# Editing a minibinder against a bacterial acylphosphatase

The starting design is a 94-residue minibinder that meets its target, a bacterial acylphosphatase, through two helices, a strand and several loops.

Target sequence: MDKVRRHIIFYGYVQGVGFRWKAKNTARRLGLSGWVRNLDDGSVEMEAEGTERDISDLVEAMENHSWGSVERIESERVPVHGDYSFEVR

Starting design: SLKDLINLLFVKLFDQDEEDPDAIKVLSVTRSGDTYTITYELTEDGVKSTQTATVKAKSGSQISVAKEFFNWLGKKDPEIDFNFTEEQLKKILQ

Modelled complex:
């Protein structure tokens, strides 16, 4: 399975709700590398690297966050970095 | 119990599993007045350690103590990013 890397922005009620904690735990459970951070505009920015299927599963888990609300997602394929960990920034 | 409520909230909020490489599990809660001491196990990349939080909850309701603990965690560790209200936590339990 070829690795890809996606740059993703989640818009909505997504900060202060444990979104970065869930992203880190889910990404590490799926074996994804990359990072997640809060942006000043209230959105959450992420890069995730792994199979397209695993990245899709991560995004689905974030959309299903039980009490937050993801209103819009922007996703773009970016060059693979070959990193090994998933970190909160 | 209050321990059980807090641990249930982690499961409902985050699909937390005992085998997760990053997790928080409350081991005990003790009370003196309106002060609650929460002993919890922190798992970071599979490595476990025992931590202690002290929070105050004047009402003494279980959800109020849970809220204070989650928000204490968010202040202690910005990576956690917790800033819940009681009403948000009540919704999750329903």
């Amino acid at each position: 399975m070829d690795k890809v890397r996606r740059h993703i922005i989640f818009y909505g009620y997504v900060q202060g709700v444990g979104f970065r904690w869930k992203a880190k735990n889910t990404a590490r459970r799926l074996g994804l590398s990359g990072w997640v951070r809060n942006l000043d505009d209230g959105s959450v920015e992420m890069e995730a690297e792994g199979t397209e299927r695993d990245i899709s599963d991560l995004v689905e888990a974030m959309e299903n966050h039980s009490w937050g609300s993801v209103e819009r997602i922007e996703s773009e394929r970016v060059p693979v970095h070959g990193d090994y960990s998933f970190e909160v920034r | 119990s209050l321990k059980d409520l807090i641990n249930l909230l982690f499961v409902k909020l985050f699909d937390q599993d005992e085998e997760d490489p990053d997790a928080i599990k409350v081991l005990s809660v003790t009370r003196s007045g309106d002060t609650y001491t929460i002993t919890y196990e922190l798992t970071e990349d599979g490595v476990k350690s025992t931590q202690t939080a002290t929070v105050k909850a004047k009402s003494g309701s279980q959800i109020s103590v849970a809220k204070e603990f989650f928000n204490w965690l968010g202040k202690k560790d910005p990576e956690i990013d917790f800033n819940f209200t009681e009403e948000q936590l009540k919704k999750i339990l329903q």

Binder residues 78–84 run along the target's G16–G18 loop and the helix carrying R20 and W21. The binder's first and third helices reach target W67, while its D20 and D22 pair with target R29 and R28.

Nothing here was made or measured; all structures and outcomes are computed. Each mutant is compared with the parent sequence, the best design up to that point.

## E79F and F82Q

Binder E79 forms a salt bridge with target K24 and touches V88, while binder F82 rests on target G18 and W21. The modelled interface deteriorates, and the mutant has no reliable bound position. Losing either the charge pair or the aromatic packing could be responsible.

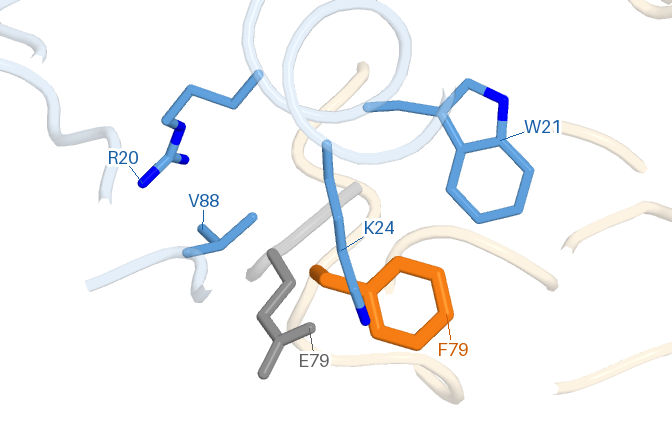
E79F near target R20, W21, K24 and V88, with the old side chain gray, the new one orange and target residues blue. Here and below, any dashes link polar atoms that lie close in one sampled model; the discussion ignores those that don't recur across predictions.

## P21L and I80M

Binder P21 lies against target R28, and binder I80 against target W21. Predicted affinity rises, and both edits enter the parent sequence. L21 makes no lasting target contact, while M80 stays on W21. Flexible methionine may fit the indole ring better, though neither edit is tested alone.

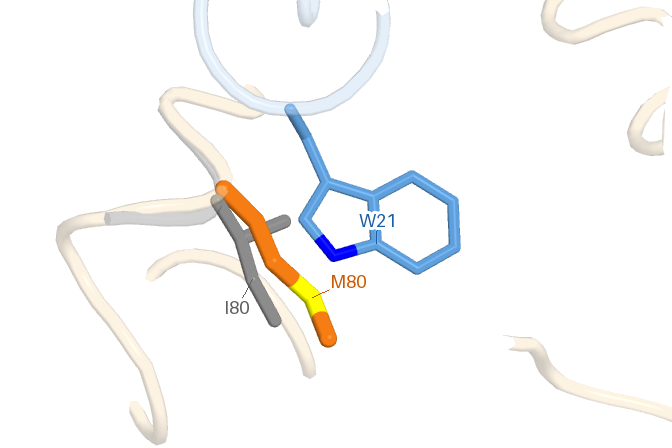
I80M beside target W21.

## L13M and M80Q

In the parent sequence, L13 touches target H65 and W67, and M80 covers target W21. Predicted binding is weaker. M13 keeps only W67, and Q80 still meets W21. The lost histidine contact may matter, as may placing a polar amide against the ring.

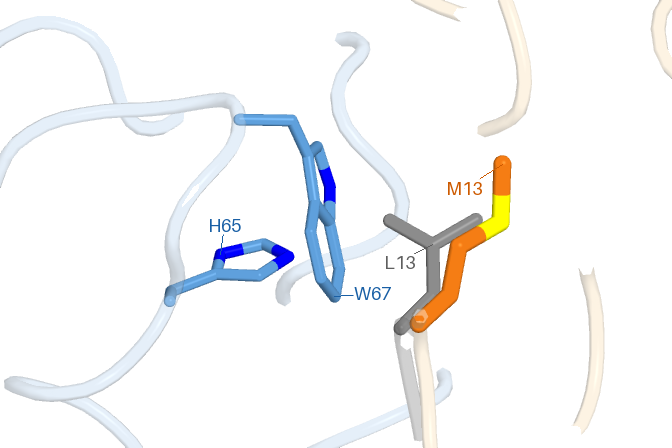
L13M with target H65 and W67.

## F14Y

Binder F14 nestles against target G18, W21 and K22, with its backbone hydrogen-bonded to R29. This edit is expected to hurt. Y14 keeps the packing and gains a hydrogen bond to the target's V17 backbone, but loses the R29 bond. The hydroxyl may cost more to bury than it repays.

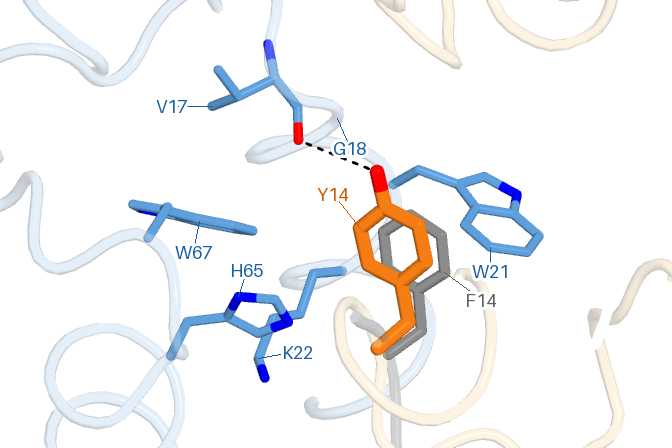
F14Y among target V17, G18, W21, K22, H65 and W67.

## Q16I and F82L

Binder Q16 only grazes target W21, whereas F82 sits against both G18 and W21. Predicted affinity falls sharply. I16 remains marginal, and L82 merely brushes the target's G16–G18 loop. Binder F10 also leaves W21, and N83 stops packing against G16. Leucine probably cannot fill the ring's space.

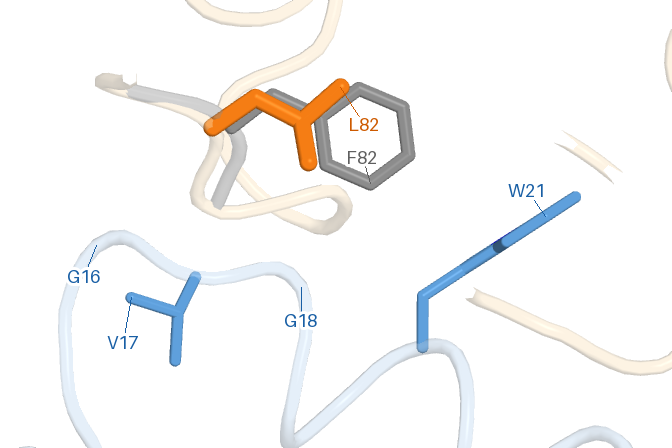
F82L near target G16, V17, G18 and W21.

## L13F and Q88I

Binder L13 contacts target H65 and W67, while binder Q88 touches and hydrogen-bonds to the target's Y13. The modelled interface improves, and both edits are carried forward. F13 lies against target V17 and H65, its backbone bonding to K22. I88 gives up the hydrogen bond but touches both target Y13 and W67. Either could help by covering more nonpolar surface.

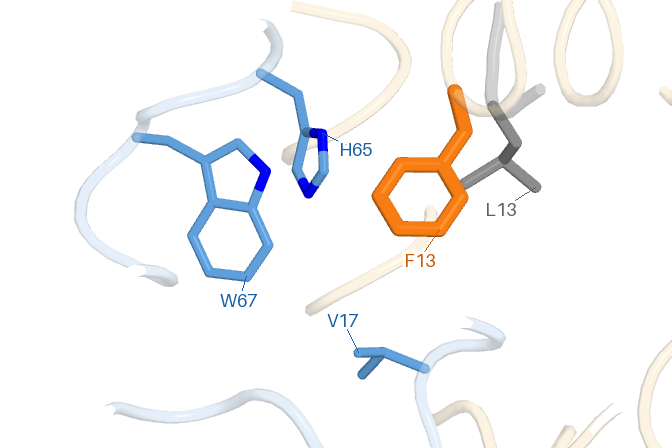
L13F with target V17, H65 and W67.

## D81S

Binder D81 hydrogen-bonds to target N38 and the G16–G18 backbone, and forms a salt bridge with R20. The calculation strongly disfavors this edit and finds no dependable pose. Short, neutral serine presumably cannot replace a carboxylate at this site, which normally receives phosphate.

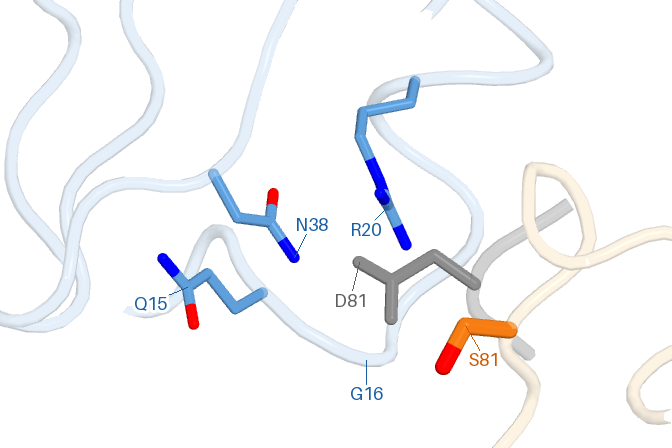
D81S near target Q15, G16, R20 and N38.

## D22E and N83G

Binder D22 pairs with target R28 and bonds through its backbone to N25. Binder N83 touches target G16 and shares a backbone hydrogen bond with it. Predicted binding is far weaker, with no trustworthy placement. Glutamate may overreach, or glycine may loosen the binder's loop.

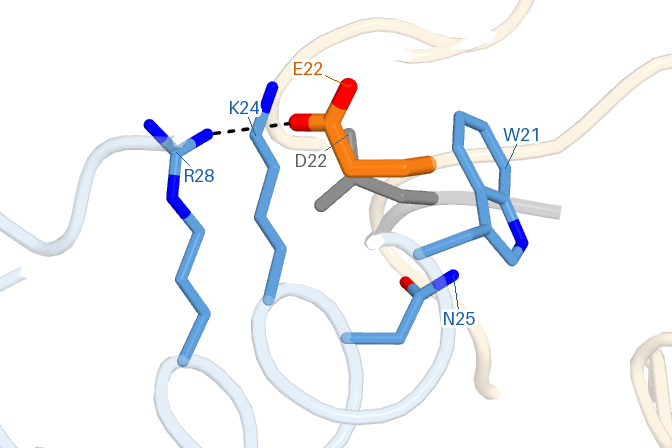
D22E near target W21, K24, N25 and R28.

## F13L and A23Y

Binder F13 covers target V17 and H65 and bonds through its backbone to K22, while A23 scarcely reaches target W21. The modelled interface deteriorates markedly. L13 touches only W67, and Y23 stays peripheral. The binder also loses F10's contact with W21 and D22's bond to N25. Removing the ring at 13 is a plausible cause, though added bulk at 23 could contribute.

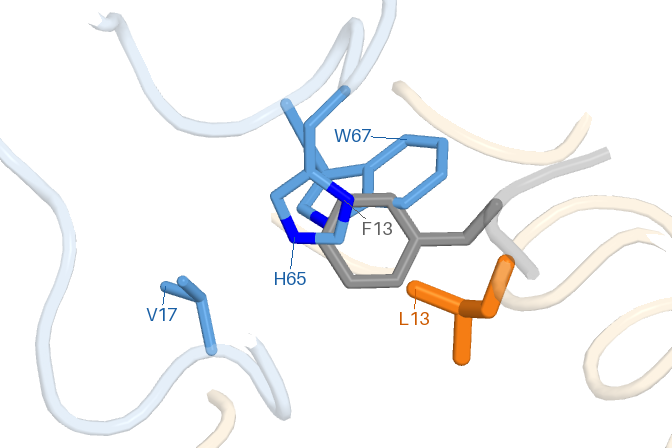
F13L with target V17, H65 and W67.

## F13Y and D22H

Binder F13 rests on target V17 and H65, and D22 engages target N25 and R28. Predicted affinity is about level, so the parent sequence stays. Y13 hydrogen-bonds to the target's V17 backbone, keeps the K22 bond and shifts its packing to W67. H22 retains only a hydrogen bond to R28. A gain and a loss may be cancelling.

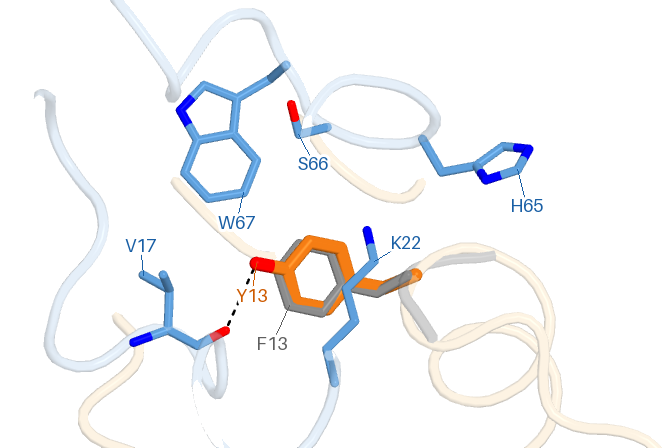
F13Y among target V17, K22, H65, S66 and W67.

## F10Y and D81E

Binder F10 leans on target W21, and D81 ties together the target's G16–G18 loop, R20 and N38. These edits are expected to hurt badly. Y10 hydrogen-bonds to W21, while E81 keeps the salt bridge but loses the backbone bond to V17. Binder D15 takes F13's place on target H65, and D17 reaches R29. The longer acid may displace the binder, although the new hydroxyl could share the blame.

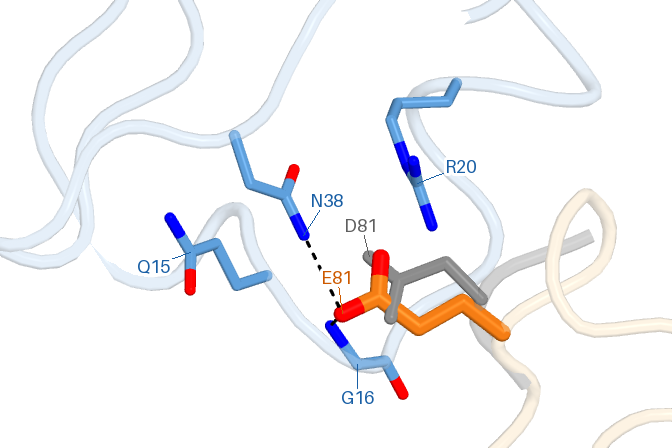
D81E near target Q15, G16, R20 and N38.

## F13Y

Binder F13, which touches target V17 and H65, now changes alone. Predicted binding is stronger, and this mutant becomes the parent sequence. Y13 keeps that packing and the K22 bond while adding a hydrogen bond to the target's V17 backbone. Its hydroxyl apparently finds a partner without disturbing the ring, which suggests that D22H offset the benefit earlier.

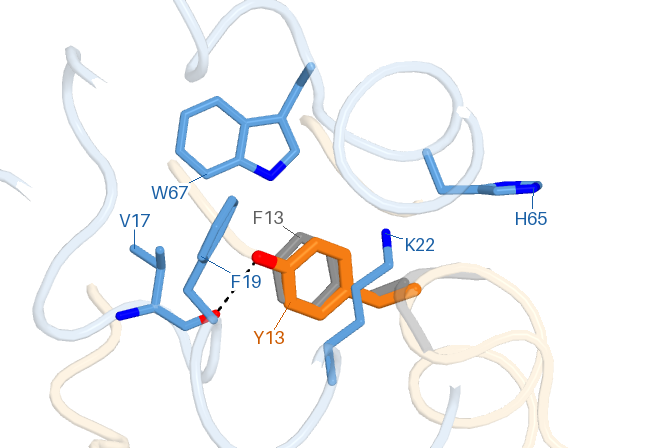
F13Y among target V17, F19, K22, H65 and W67.

## F14Y and L21I

Binder F14 contacts target G18, W21, K22 and R29, while L21 hardly meets target R28. Predicted affinity falls steeply. Y14 bonds to the backbone of target V17 and trades R29 for a bond to K22. I21 touches R28, binder D45 pairs with it, and F82 reaches V17. However, binder Y13 loses its K22 bond, and I88 and K91 leave W67. The hydroxyl at 14 again looks costly, perhaps crowding its neighbor, though L21I may contribute.

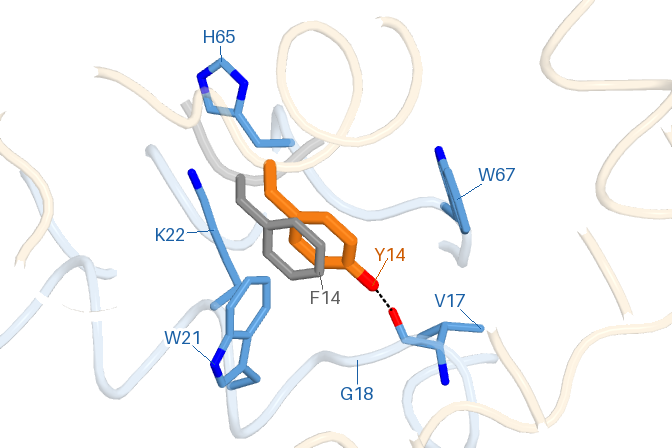
F14Y among target V17, G18, W21, K22, H65 and W67.

## D15Q and D22V

Binder D15 skims target K22, R29 and H65, while D22 holds target N25 and R28. The pair is heavily disfavored by the calculation. Q15 remains marginal, and V22 lies against W21 and N25 without either polar link. Binder Y13 slides from V17 toward G18 and W21, and F14 leaves G18. Losing the salt bridge may let the interface slip.

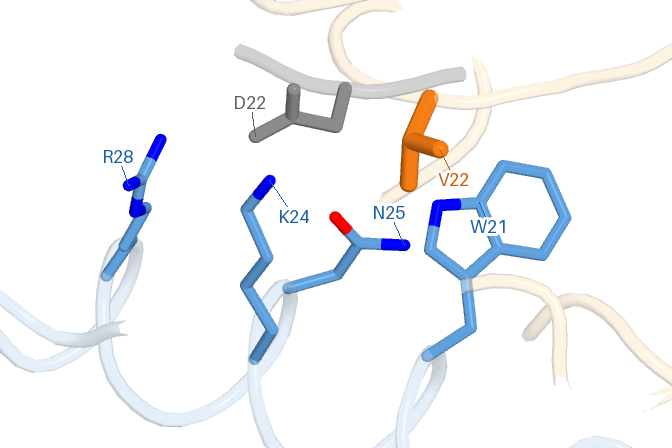
D22V near target W21, K24, N25 and R28.

## K91Y

Binder K91 lies against target W67. Predicted binding is essentially unchanged, and lysine stays. Y91 touches the same tryptophan, so lysine's hydrocarbon stem may already supply enough contact.

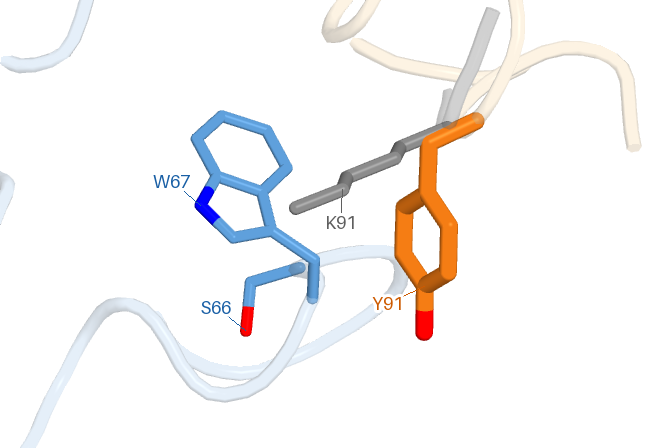
K91Y beside target S66 and W67.

## D20S

Binder D20 forms a salt bridge with target R29. The calculation shows no clear preference, and the parent sequence stands. S20 has no persistent partner, binder Y13 stops packing against V17, and F14 loses its R29 bond. The contacts do not explain why these losses cost so little.

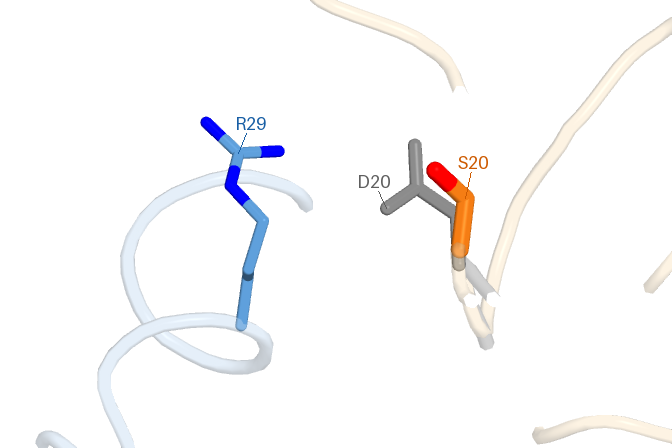
D20S beside target R29.

## The final design and what the target wants

The best design carries L13Y, P21L, I80M and Q88I. The calculation favors it greatly over the start and models its interface with confidence.

Final design: SLKDLINLLFVKYFDQDEEDLDAIKVLSVTRSGDTYTITYELTEDGVKSTQTATVKAKSGSQISVAKEFFNWLGKKDPEMDFNFTEEILKKILQ

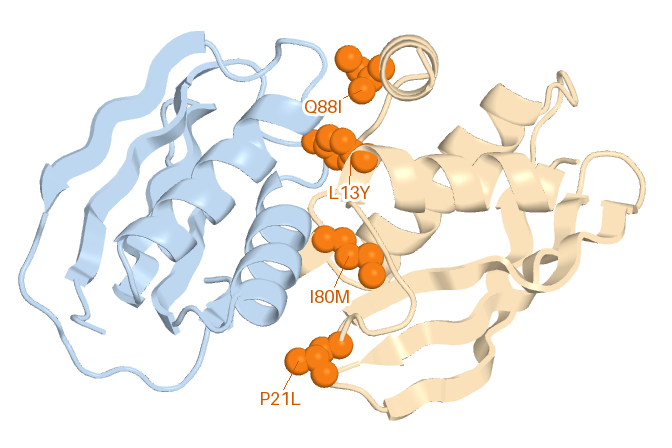
The final complex, with the target pale blue, the binder pale orange and side chains that differ from the start as orange spheres.

The predictions favor aspartate at binder position 81, facing the target's G16–G18 loop, R20 and N38. Around target W21, they favor nonpolar side chains: phenylalanine at 14 and, on evidence from paired edits, phenylalanine at 10 and 82 and methionine at 80. Position 13 does best with tyrosine, which covers target V17 and H65 while bonding to the V17 backbone. Isoleucine at 88 appears to suit target Y13 and W67.

Aspartate at binder position 22, opposite target R28, seems worth keeping, as do E79 and N83, though none was changed alone. Positions 20 and 91 tolerate the substitutions tried. The calculations argue against removing the charge at 81 or adding a hydroxyl at 14, and more tentatively against lengthening the acid at 81 or giving up the rings at 13 and 82.